A tryptophan sits where a helix gives way to a long loop in the target, a Pseudomonas phage tail protein, and an antibody Fv was modelled against this stretch. All structures and effects on binding described here came from prediction, and none was measured at the bench.

Target sequence: MNNIDWSQLRKAEDIKAETEASRLAPLIAAETQWAEQERKFAGEQLEAIEDGESVAGTEREWRDYRTQVRAWKLGAAGYPDSNLRPARPI

Starting Fv: VH: EVQLVQSGAEVKKPGESLKISCKGSGYTSTNGVVGWVRQMPGKGLEWMGYIILNYDVARYSEKFKVQVTISADKSISTAYLQWSSLKASDTAMYYCARNRNPGTFMFNLDVWGQGTLVTVSS VL: DIVMTQTPLSLSVTPGQPASISCRSSQSLSFLGGNNLLHWYLQKPGQSPQLLIYEVSNRASGVPDRFSGSGSGTDFTLKISRVEAEDVGVYYCMQILEEPYTFGQGTKVEIK

Numbering is sequential along each chain. Binder residues carry a VH or VL label, and unlabelled residues belong to the target.

At the start, VH Phe105 in CDR-H3 lay against Trp72, VH Met106 covered Ala71, Lys73, Gly75 and Ala76, and the backbones of VH Phe105 and VH Phe107 hydrogen-bonded to those of Ala77 and Gly75. CDR-H2 gathered around Ala77 and Leu84, while VL reached Ala21, Leu24, Leu74 and Gly75. Each design was made from and compared with the best so far, called the parent.

Following VH Y50F + Y55L, the Fv was predicted to bind about as strongly as before. Both CDR-H2 tyrosines gave up hydrogen bonds to the target backbone, at Gly78 and Arg85, but their replacements still met Ala77 and Leu84. A new salt bridge from VH Arg59 to Asp81 may have compensated. The parent was kept.

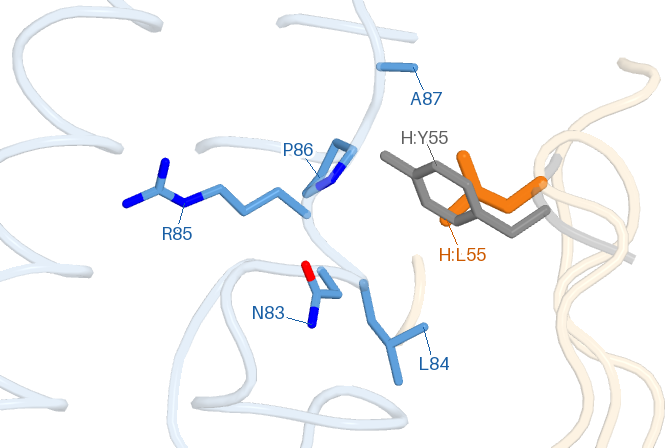
VH Y55L beside Asn83, Leu84 and Arg85, with the old side chain gray, the new one orange and target residues blue. Here and below, any dashes link polar atoms that lie close in one sampled model; the discussion ignores those that don't recur across predictions.

It seemed that VH T28E + N101K left predicted affinity far lower. In the parent, VH Thr28 in CDR-H1 had no lasting contact and VH Asn101 in CDR-H3 only grazed Thr67. The design could not be placed reliably on the target, so contacts did not explain the loss.

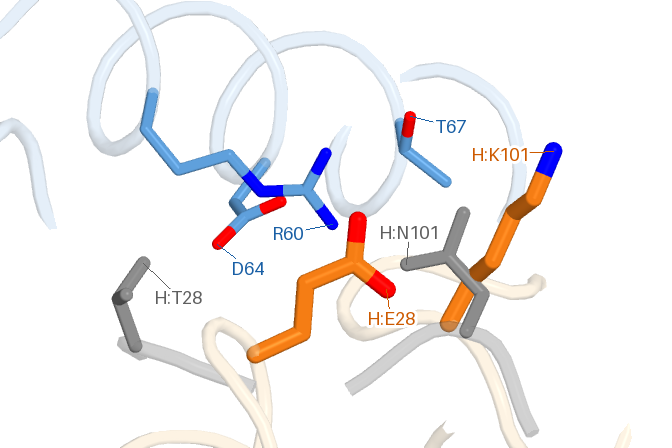
VH T28E + N101K laid onto the parent's pose, near Arg60, Asp64 and Thr67.

With VH N101Q + M106H, affinity was expected to fall sharply. No dependable complex emerged. Trading the flexible methionine that spread from Ala71 to Ala76 for a polar ring plausibly spoiled the fit, although the longer amide near Thr67 could also have contributed.

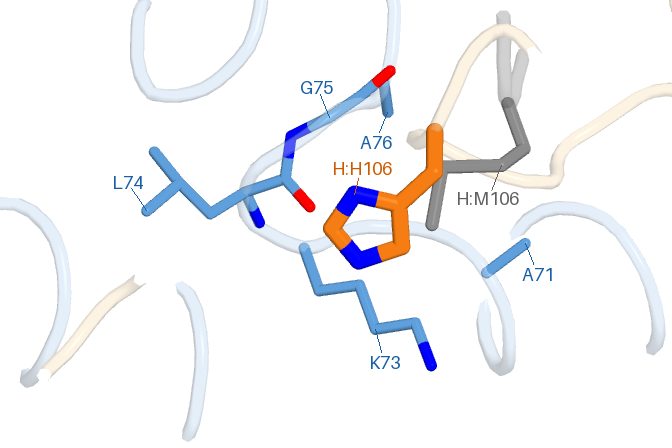
VH M106H laid onto the parent's pose, with Ala71 and Lys73 through Ala76.

Per the model, VH R59I + VL Y101F probably impaired recognition severely. VH Arg59 had only brushed Leu84, as VL Tyr101 in CDR-L3 had Ala77, and the design's placement was uncertain. Both mutations removed polar groups from the edge of the interface, but such faint contacts did not account for the result.

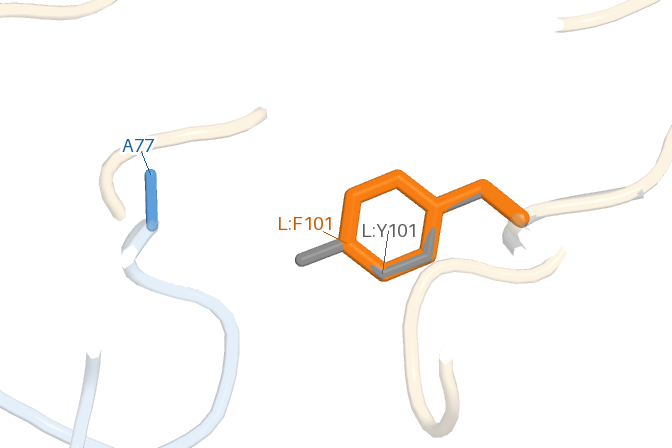
VL Y101F laid onto the parent's pose, beside Ala77.

Entry — VL G34V: a predicted improvement on the parent. The CDR-L1 glycine had made no stable contact, whereas valine rested against Leu74, which VL Leu37 already touched. Covering more of this hydrophobic side chain apparently outweighed a lost hydrogen bond from VH Gly103 to Gln68. This design became the parent.

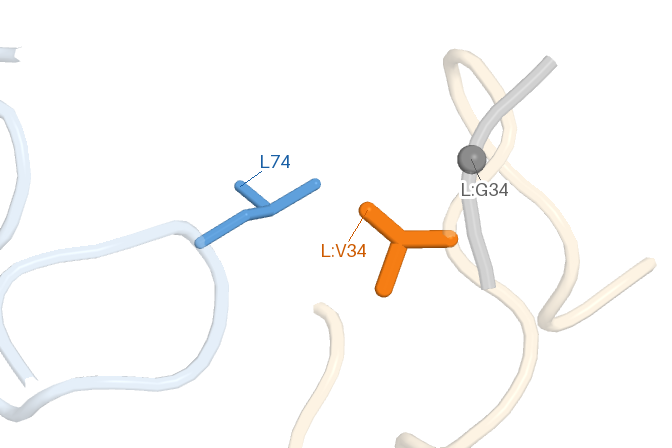
VL G34V next to Leu74.

Modelling suggested that, upon VH Y27K + V33I, the binder lost affinity. In the parent's CDR-H1, VH Tyr27 lay against Arg60 and hydrogen-bonded to Asp64, and lysine did neither. VH Ile33 met Ala77 as valine had, so the tyrosine's removal was the more visible cost, though the mutations were not separated.

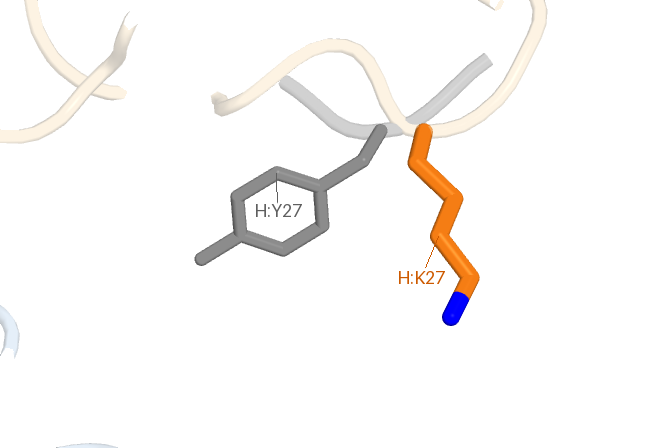
VH Y27K with the parent laid onto the new pose and no target residue near enough to draw.

Following VH V33Y + I52Y, the Fv was predicted to bind much more weakly. The tyrosines kept the contacts with Ala77 and Leu84, and VH Tyr52 added hydrogen bonds to the backbone of Ala77 and Gly78. However, VH Phe105 lost its backbone bond to Ala77 and VL Ile96 left Gly75, suggesting that the larger rings crowded neighbouring loops out of position.

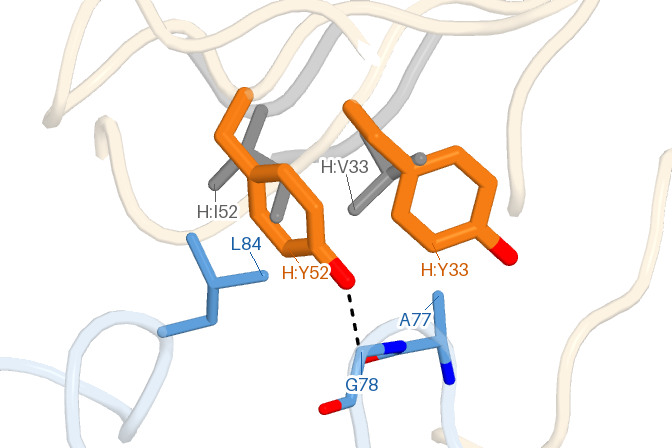
VH V33Y + I52Y around Ala77, Gly78 and Leu84.

It appeared that VH G103K left computed affinity lower. Glycine had only skimmed Gln68, while lysine lay against Asp64 and formed a salt bridge with it. The contacts alone did not explain the decline, but an exposed ion pair often fails to repay the cost of desolvating and ordering a lysine.

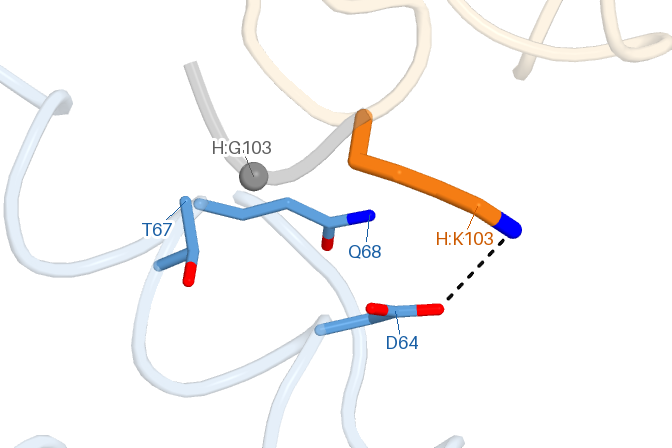
VH G103K facing Asp64, Thr67 and Gln68.

In the case of VH N31I + P102K, affinity was expected to decrease. VH Asn31 had hydrogen-bonded to Gln68 and the Ala87 backbone, and the backbone of VH Pro102 had also bonded to Gln68. These bonds vanished, leaving isoleucine just in reach of Gln68 and lysine of Asp64. Either mutation could have been responsible.

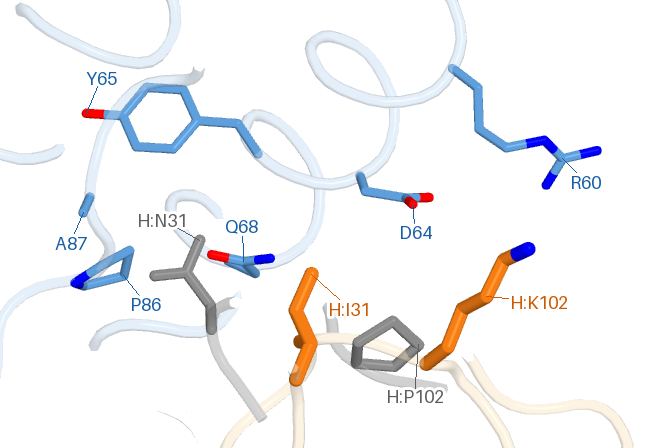
VH N31I + P102K with Asp64, Gln68, Pro86 and Ala87.

Per the model, VH G103P + D110T probably enhanced recognition. The backbone of VH Pro103 hydrogen-bonded to Gln68, which glycine had hardly reached. VH Pro102 settled against Asp64 and Thr67, and VH Thr28 gained a bond to Asp64. Proline may have stiffened CDR-H3 in a shape suited to the helix. VH residue 110 made no lasting contact before or after, though an indirect effect remained possible. Both mutations were carried forward.

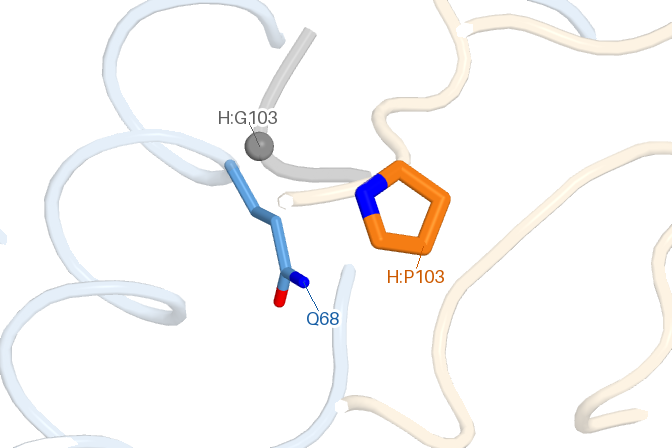
VH G103P near Gln68, with the parent laid onto the new pose.

Entry — VH N31G: essentially no predicted change from the parent. Glycine dropped the hydrogen bonds to Gln68 and Ala87, and VH Ser29 also let go of Gln68, while VH Thr104 picked up Thr67. The asparagine thus looked dispensable, which cast suspicion on VH P102K in the earlier pair. The parent stayed.

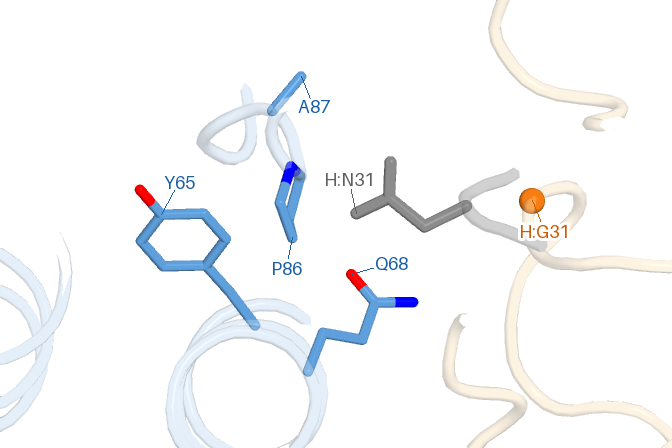
VH N31G with Tyr65, Gln68, Pro86 and Ala87.

Modelling suggested that, upon VH Y55R + F105L, the binder gained affinity. Arginine preserved the tyrosine's contacts with Leu84 and Arg85 and added a hydrogen bond to the Asn83 backbone, a natural partner for a guanidinium group. Leucine gave up Ala76 and Pro86 but held Trp72 and the backbone bond to Ala77. Neither mutation could be credited alone, and both passed into the new parent.

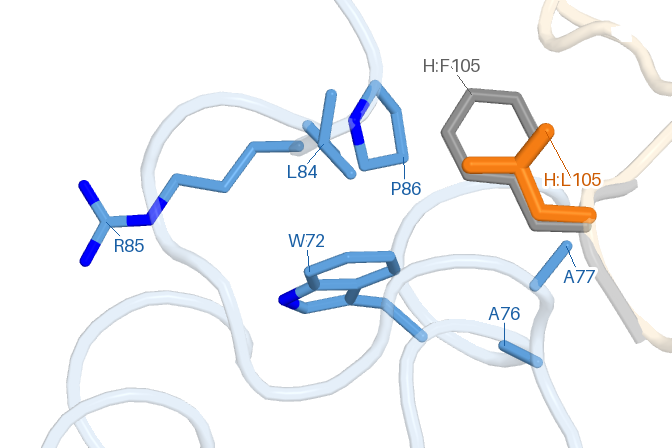
VH F105L among Trp72, Ala76, Ala77 and Pro86.

Following VH R55H + L105N, the Fv was predicted to bind about as well as the parent, which was retained. Histidine reproduced the arginine's bonds to the Asn83 and Arg85 backbone. Asparagine kept Trp72 and the backbone pairing with Ala77, touched Ala76 and added a side-chain bond to Ala77. VH position 105 apparently did not have to be hydrophobic.

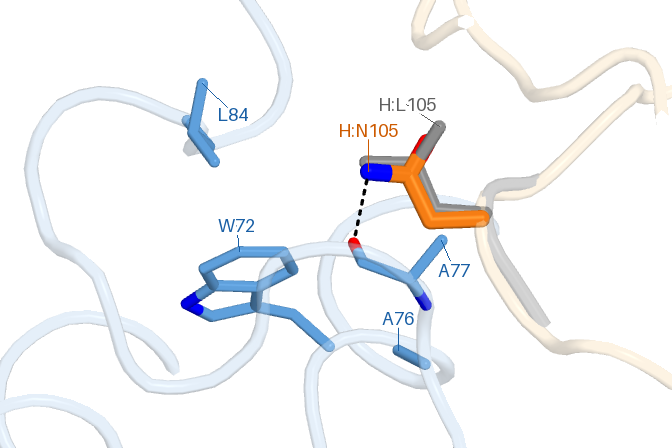
VH L105N with Trp72, Ala76, Ala77 and Leu84.

It seemed that VH T28A + R59L left modelled affinity much lower. Alanine lost the threonine's contact with Arg60 and its hydrogen bond to Asp64, and leucine lost the arginine's light touch on Gly78, Asp81 and Leu84. The backbone bond from VH Phe107 to Gly75 also disappeared, so the disturbance may have spread to the centre of the site.

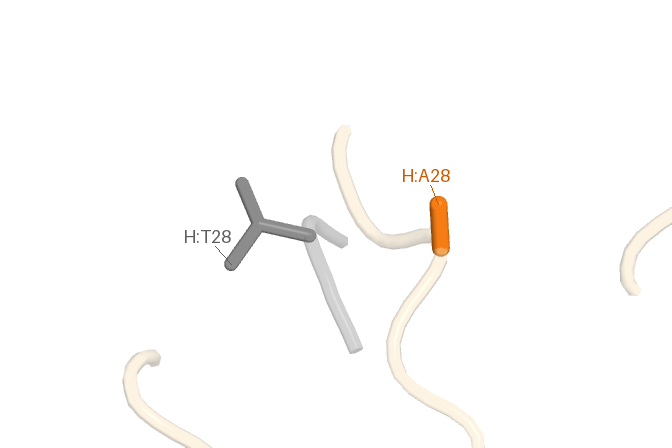
VH T28A with the parent laid onto the new pose and no target residue within drawing range.

With VH P103L, affinity was expected to drop. Leucine leaned on Asp64 and Thr67 but lacked the proline's backbone bond to Gln68, and the bonds from VH Thr28 to Asp64 and VH Arg55 to Asn83 went too. This single mutation supported a role for the proline itself, probably through loop shape.

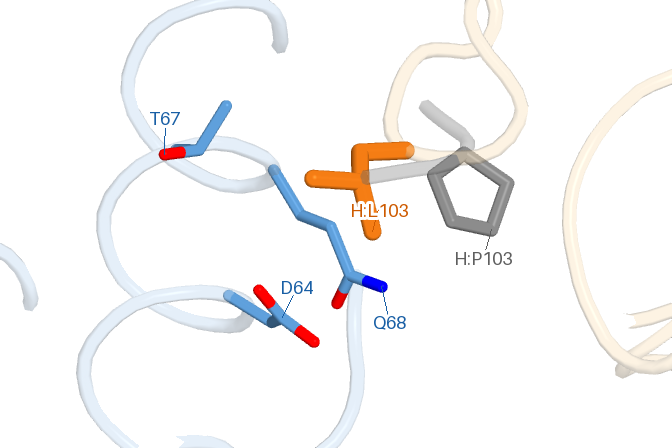
VH P103L beside Asp64, Thr67 and Gln68.

Per the model, VH P102D + T104V probably impaired recognition greatly. Proline had rested on Asp64 and Thr67, whereas aspartate scarcely reached Thr67 and may have been repelled by Asp64. Threonine had spanned Thr67, Gln68 and Ala71, but valine, similar in size and lacking the hydroxyl, kept only Gln68. The intervening VH Pro103 lost its bond to Gln68.

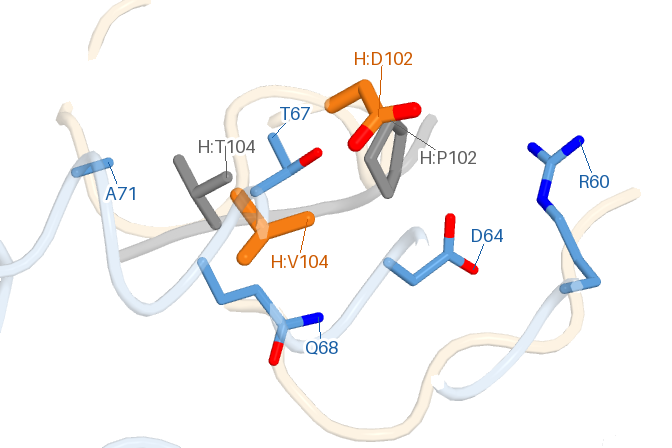
VH P102D + T104V along Asp64, Thr67, Gln68 and Ala71.

Entry — VH L105I: a large predicted regression from the parent. Isoleucine held neither Trp72 nor the backbone bond to Ala77. Phenylalanine, leucine and asparagine had all managed both, and none of them branches at the beta carbon, so a branch next to the main chain probably obstructed the pairing.

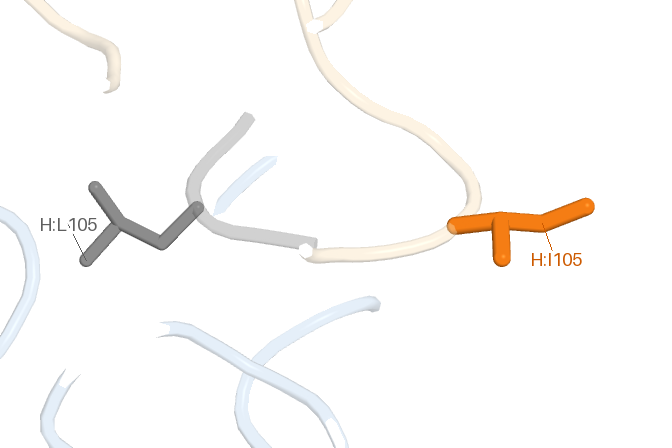
VH L105I with the parent laid onto the new pose and no target residue close enough to show.

Modelling suggested that, upon VH P103S + L105F, the binder lost a great deal of affinity. Local contacts actually grew, with serine engaging Asp64, Thr67 and the Gln68 backbone, and phenylalanine adding Gln68 and Ala76. Farther away, VH Thr28 lost its bond to Asp64 and VH Arg55 its bond to Asn83. Since earlier parents had carried this phenylalanine, removal of the proline was the likelier cause, though it was not isolated.

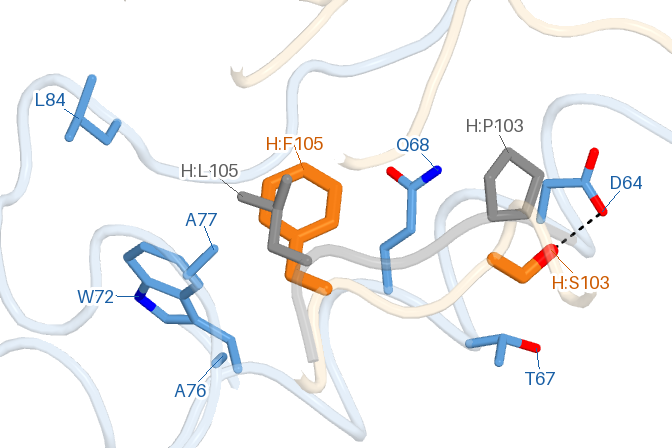
VH P103S + L105F with Asp64, Gln68, Trp72 and Ala77.

The best design overall combined VH Y55R + G103P + F105L + D110T with VL G34V. It was predicted to bind far better than the start, and its interface was modelled with confidence.

Final Fv: VH: EVQLVQSGAEVKKPGESLKISCKGSGYTSTNGVVGWVRQMPGKGLEWMGYIILNRDVARYSEKFKVQVTISADKSISTAYLQWSSLKASDTAMYYCARNRNPPTLMFNLTVWGQGTLVTVSS VL: DIVMTQTPLSLSVTPGQPASISCRSSQSLSFLGVNNLLHWYLQKPGQSPQLLIYEVSNRASGVPDRFSGSGSGTDFTLKISRVEAEDVGVYYCMQILEEPYTFGQGTKVEIK

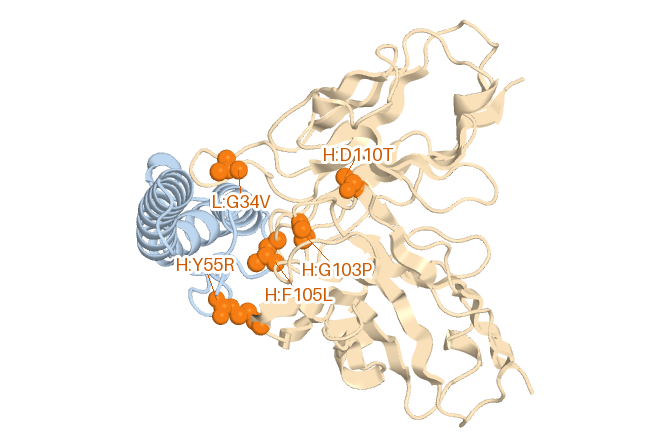
The whole final complex, with the target pale blue, the binder pale orange and side chains that differ from the start as orange spheres.

On the target's loop, the predictions favored backbone pairing from VH positions 105 and 107 to Ala77 and Gly75, with VH Met106 lying between them. VH position 105 needed to reach Trp72 without a beta branch, as leucine did. Hydrophobic cover for Leu74 from VL Val34, alongside VL Leu37, helped. Around Ala77 and Leu84, the best design kept compact aliphatic residues at VH 33, 52 and 57, and at VH 55 either arginine or histidine could bond to the target backbone.

On the helix, the predictions favored VH Pro102, Pro103 and Thr104 against Asp64, Thr67 and Gln68, with VH Thr28 bonding to Asp64. They argued against isoleucine at VH 105 and lysine or leucine at VH 103. Enlarging VH 33 and 52, or replacing VH Tyr27, Thr28, Arg59, Asn101, Pro102 or Met106, also fared poorly, although only in paired mutations. Added contacts were a poor guide to predicted binding when established hydrogen bonds gave way around them.